Mutating an antibody Fv against a TIGR02391 family protein

An exposed aspartate, set on a helix among leucine, valine and arginine side chains, was the most distinctive residue of this site. The target was a TIGR02391 family protein from Actinomycetes, and the binder was an antibody Fv. All structures and outcomes here were computed, and none was tested by experiment.

Target sequence: MIELPPRTAPVRRLSFEGLHPAVAEASADLFADGHFSRAVNEAFKLIEVRVRDLLGSETSGTKLMDEAFGGKAPRLNIPGHEGRSGQDEQTGFHAIFRGAMLGICNPGAHELVVEQDAQEALEYVALASLLHRRLDSSTAES

Starting design: VH: QVQLQESGPGLVKPSETLSLTCTVSGGSINSPLVSWTWIRQSPGKGLEWIGHILYMGRTHYNPSLKSRLTISIDTSKTQFSLKLSSVTAADTAIYYCVRRTYIKSKEIWGQGTMVTVSS VL: DIQMTQSPSSLSASVGDRVTITCQASQDIKNNLNWYQQKPGKAPKLLIYDATYLQTGVPSRFSGSGSGTDFTFTISSLQPEDIATYFCQHTYSAINAFGGGTKVEIK

Binder residues carry H: for the heavy chain or L: for the light chain, and target residues have no prefix. Numbering is sequential along each chain and follows no antibody scheme.

At the start, that aspartate, D53, formed a hydrogen bond with H:Y102 in CDR-H3, while neighbouring H:I103 lay against E25, A26 and L46. Each variant was built on the incumbent, the best design up to that point.

1. Basically, H:P32G, H:T101L and L:S93L pushed predicted binding downward. The CDR-H1 proline had grazed R50 and D136, the CDR-H3 threonine had lacked a stable contact, and the CDR-L3 serine had brushed R52, D53, S57 and E58. The variant could not be placed reliably on the target, and such faint contacts did not explain why.

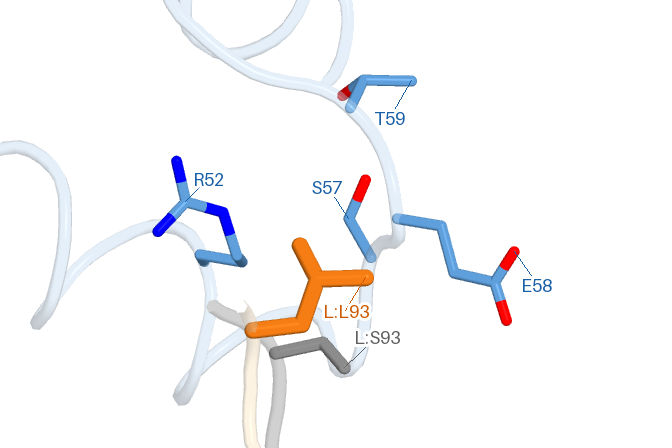
L:S93L near R52, S57 and E58, with the old side chain gray, the new one orange and target residues blue. Here and below, any dashes link polar atoms that lie close in one sampled model; only those that persist from model to model count as bonds in the text.

2. Against the target, the form with H:L33Y and H:L54N was predicted to perform worse than the incumbent. H:L33 in CDR-H1 had rested on A22, and H:L54 in CDR-H2 had just reached D53. No dependable complex emerged to show what the larger ring or the polar amide did.

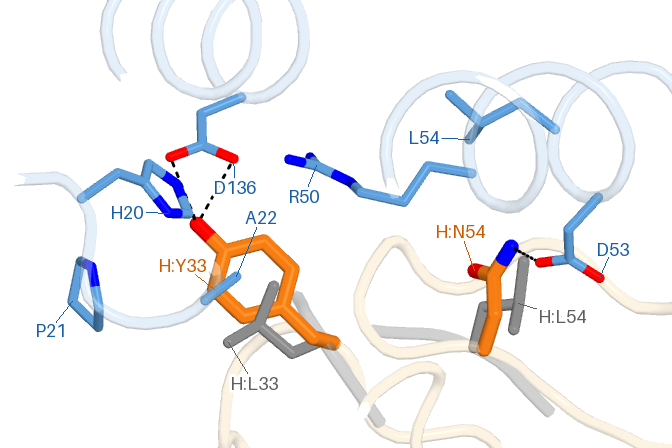
H:L33Y and H:L54N with target residues including A22, R50 and D53.

3. With H:L54N and H:I103T applied, modelled binding was enhanced. The asparagine lightly touched D53 and the target's L54, while the smaller threonine kept A26 and L46 but no longer packed against E25. Elsewhere, H:H52 gained a hydrogen bond to D53 and L:D50 a salt bridge with K45, so the benefit may have been indirect. Both mutations were carried forward.

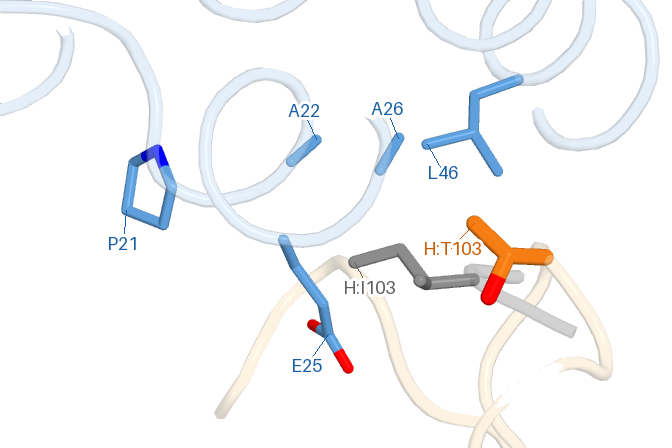
H:I103T beside E25, A26 and L46.

4. Once L:Y49R and L:S93N were made, the binder was expected to bind far worse. The framework tyrosine had made no lasting contact, and the serine had only skimmed R52, S57 and E58. The variant had no trustworthy placement, and the old contacts left so large a loss unexplained.

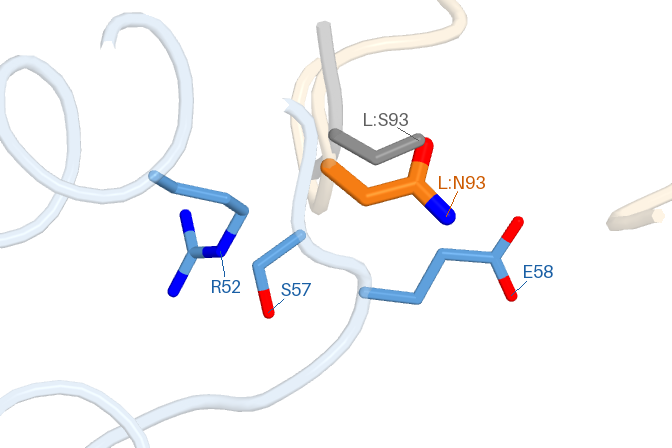
L:S93N near R52, S57 and E58.

5. L:D50Q and L:Y53Q, both in CDR-L2, drove computed binding downward. The aspartate had sat near the like charge of E42 but paired with K45, and the tyrosine had leaned on R38 and hydrogen-bonded to it. The new binding mode was uncertain. Losing the ion pair, the ring or both plausibly outweighed any relief of repulsion.

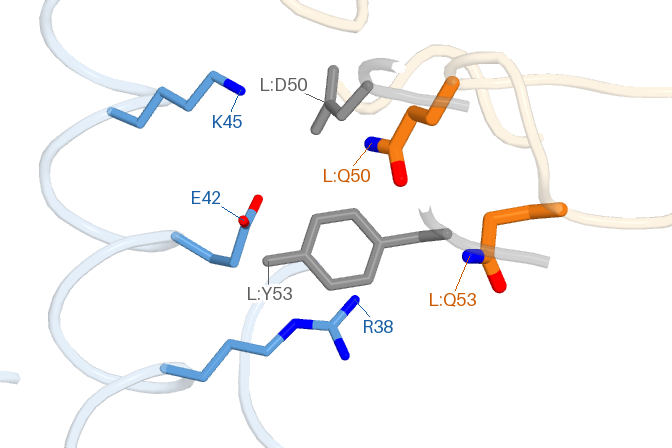
L:D50Q and L:Y53Q with R38, E42 and K45.

6. The form carrying H:R58A, H:Y102F and H:S105R performed better than the incumbent in the prediction. Where the CDR-H3 serine had made no regular contact, arginine formed a salt bridge with E42 and hydrogen bonds to the backbone of E25 and A26. Phenylalanine stayed against V49, R50 and D53 without the tyrosine's hydrogen bond, and H:N54 now bonded to D53. Alanine in CDR-H2 gave up packing against A140, and L:D50 lost its salt bridge. The long cationic side chain was a likely contributor, though it was not tested alone. All three mutations were kept.

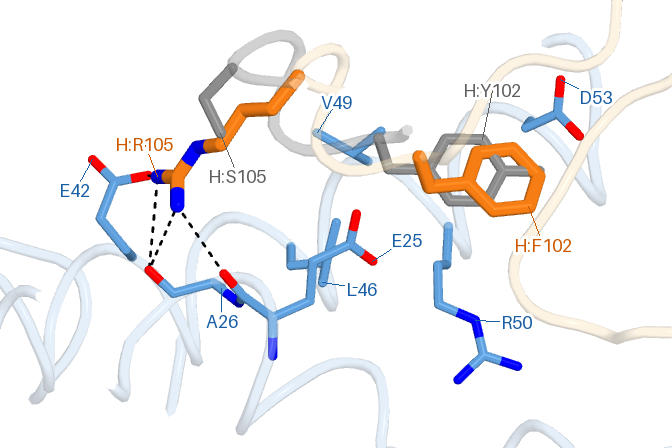
H:Y102F and H:S105R with E25, A26, E42, V49, R50 and D53.

7. With H:K106L, L:Y53D and L:S93I in place, predicted binding was sharply reduced. The CDR-H3 lysine had grazed E25, the tyrosine had engaged R38, and the serine had held no stable contact. No reliable complex was found. Removing a positive charge and adding a negative one may have suited this acid-rich surface poorly, as may losing the ring at R38.

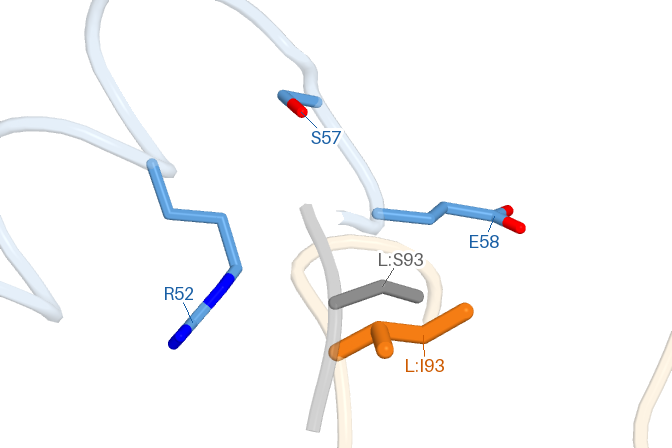
L:S93I with R52, S57 and E58.

8. When H:H52L, H:R105Y and L:Y92N were made, the Fv was predicted to bind much worse. The CDR-H2 histidine had hydrogen-bonded to D53, the arginine had paired with E42, and the CDR-L3 tyrosine had only brushed R52. The variant's position was unresolved, but leucine offered no side-chain hydrogen bond and tyrosine no positive charge, which suggested a loss of polar anchoring.

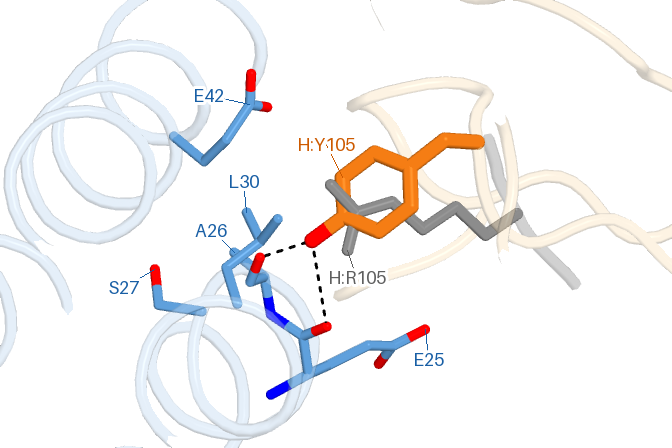
H:R105Y among E25, A26, L30 and E42.

9. In essence, H:M56Y and H:R105V sent modelled binding steeply downward. The flexible CDR-H2 methionine had fitted against L54, T139 and A140, and the arginine had reached E42 and the backbone of E25 and A26. No convincing arrangement replaced these contacts. A rigid ring may have fitted badly, and short, neutral valine presumably could not do the arginine's work.

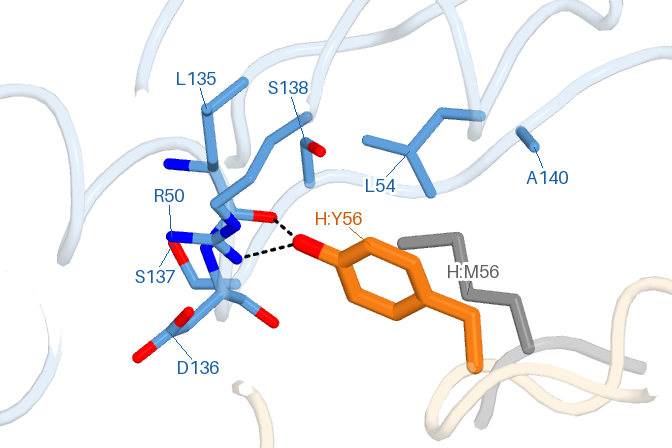
H:M56Y near the target's R50, L54, D136 and A140.

10. Against the target, the form with H:L33Y, H:T101L and H:F102L was computed to perform far better than the incumbent. Tyrosine extended the contacts at H20 and P21 to A22, L46 and R50. H:L101 traded a hydrogen bond to E25 for broader packing across E25, A26 and L46, while H:L102 retained V49, R50 and D53. The binder shifted, bringing H:P32 onto R50, H:T103 onto K45 and H:R99 into a salt bridge with E25, although H:H52 lost its bond to D53. Fuller burial of the nonpolar patch around L46 probably helped. H:T101L and H:L33Y had appeared in the losing variants 1 and 2, so the accompanying residues seemed to matter. All three mutations entered the incumbent.

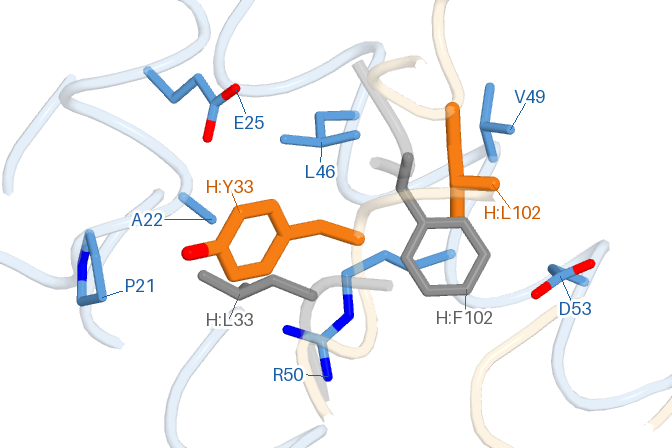
H:L33Y and H:F102L with P21, A22, L46, V49, R50 and D53.

11. With H:T103G and L:Q55F applied, expected binding was reduced. Threonine had nestled against K45 and L46, whereas glycine scarcely reached L46 and V49. In CDR-L2, glutamine had brushed D29, but phenylalanine found no lasting partner. Hydrogen bonds from H:N54 to D53 and from L:T56 to D29 also vanished, and new ones to D53 from H:H52 and H:H60 apparently did not compensate.

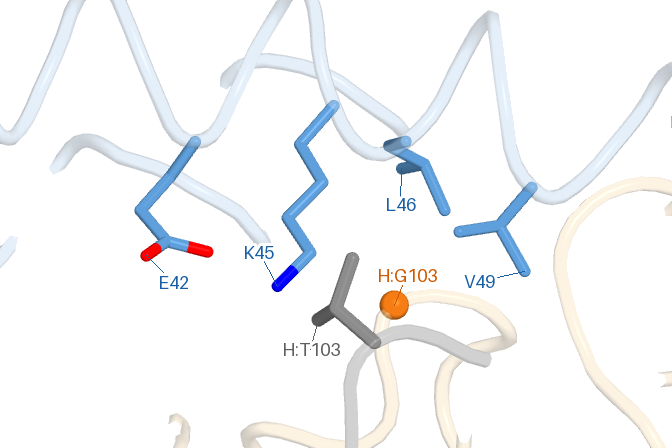
H:T103G beside K45, L46 and V49.

12. After L:S93L, L:A94R and L:I95T were made, the binder was predicted to bind about equally well. None of these CDR-L3 positions had been in steady contact. Leucine now met R52, arginine lay along G56 and E58 and bonded to the G56 backbone, and threonine stayed unengaged. Added contact at this edge brought no evident benefit, and the incumbent stood.

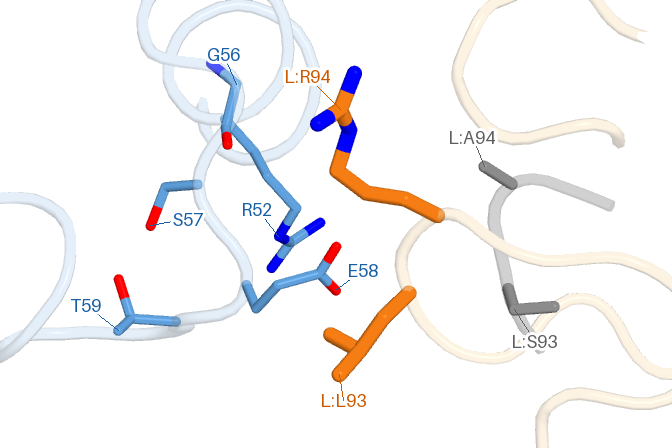
L:A94R and L:S93L with R52, G56 and E58.

13. Together, H:P32G, L:N31D and L:A94R pushed predicted binding downward. The arginine gained a salt bridge with D53 and bonds to the backbone of R52 and S57, while the CDR-L1 position remained out of contact. Glycine lost the proline's packing against R50, H:Y33 slipped from P21, H:L101 left A26, and H:N54 lost its bond to D53. A more flexible CDR-H1, or competition for D53, might have unsettled the central contacts.

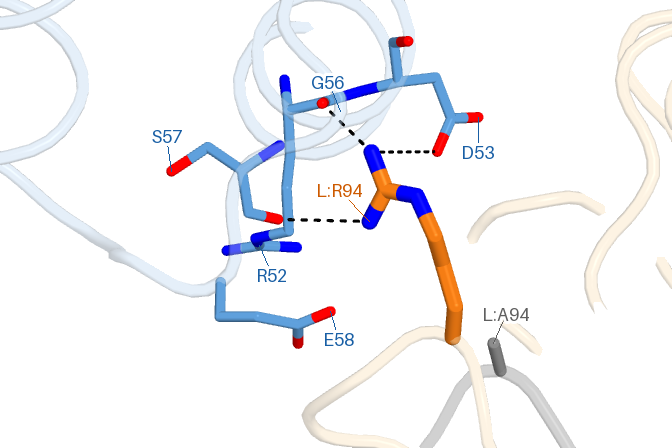
L:A94R near R52, D53, G56 and S57.

14. The form bearing H:R99L, H:L101Q and L:Y53G was modelled as performing far worse than the incumbent. Leucine lost the CDR-H3 arginine's salt bridge with E25, glutamine hydrogen-bonded to E25 but abandoned A26 and L46, and glycine lost the contact with R38. The binder shifted, and H:Y33 moved from A22 and L46 toward D136. Weaker charge pairing and nonpolar burial may both have contributed.

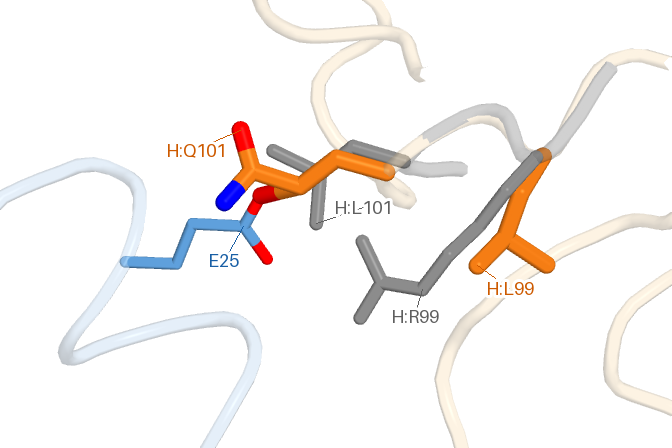
H:L101Q and H:R99L near E25, with the old binder laid onto the new pose.

The best design overall was variant 10, predicted to bind far better than the start and with a confidently modelled interface. It carried H:L33Y, H:L54N, H:R58A, H:T101L, H:Y102L, H:I103T and H:S105R, with the light chain unchanged.

Final design: VH: QVQLQESGPGLVKPSETLSLTCTVSGGSINSPYVSWTWIRQSPGKGLEWIGHINYMGATHYNPSLKSRLTISIDTSKTQFSLKLSSVTAADTAIYYCVRRLLTKRKEIWGQGTMVTVSS VL: DIQMTQSPSSLSASVGDRVTITCQASQDIKNNLNWYQQKPGKAPKLLIYDATYLQTGVPSRFSGSGSGTDFTFTISSLQPEDIATYFCQHTYSAINAFGGGTKVEIK

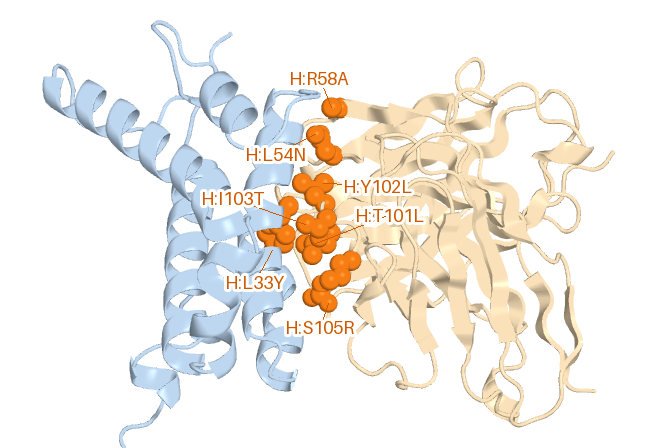
The whole final complex, with the target pale blue, the binder pale orange and side chains that differ from the start as orange spheres.

Because mutations always came in groups, the preferences of single positions remained inferences. The predictions favored a largely nonpolar centre over A22, A26, L46, V49 and the side chain of R50: an aromatic ring at H:33, leucines at H:101 and H:102, proline at H:32 and threonine at H:103. Beside it they favored positive side chains facing the acidic residues, with H:R99 at E25, and H:R105 and H:K106 at D29 in the final complex. A hydrogen-bonding amide at H:54 served D53, while H:M56 against L54, L:D50 with K45, L:Y53 against R38 and L:T56 with D29 completed the rim.

The predictions disfavored variants that put glycine at H:32 or H:103, removed the positive charges of CDR-H3, or replaced the ring of L:Y53. Extra CDR-L3 contacts around R52 and G56 brought no predicted gain.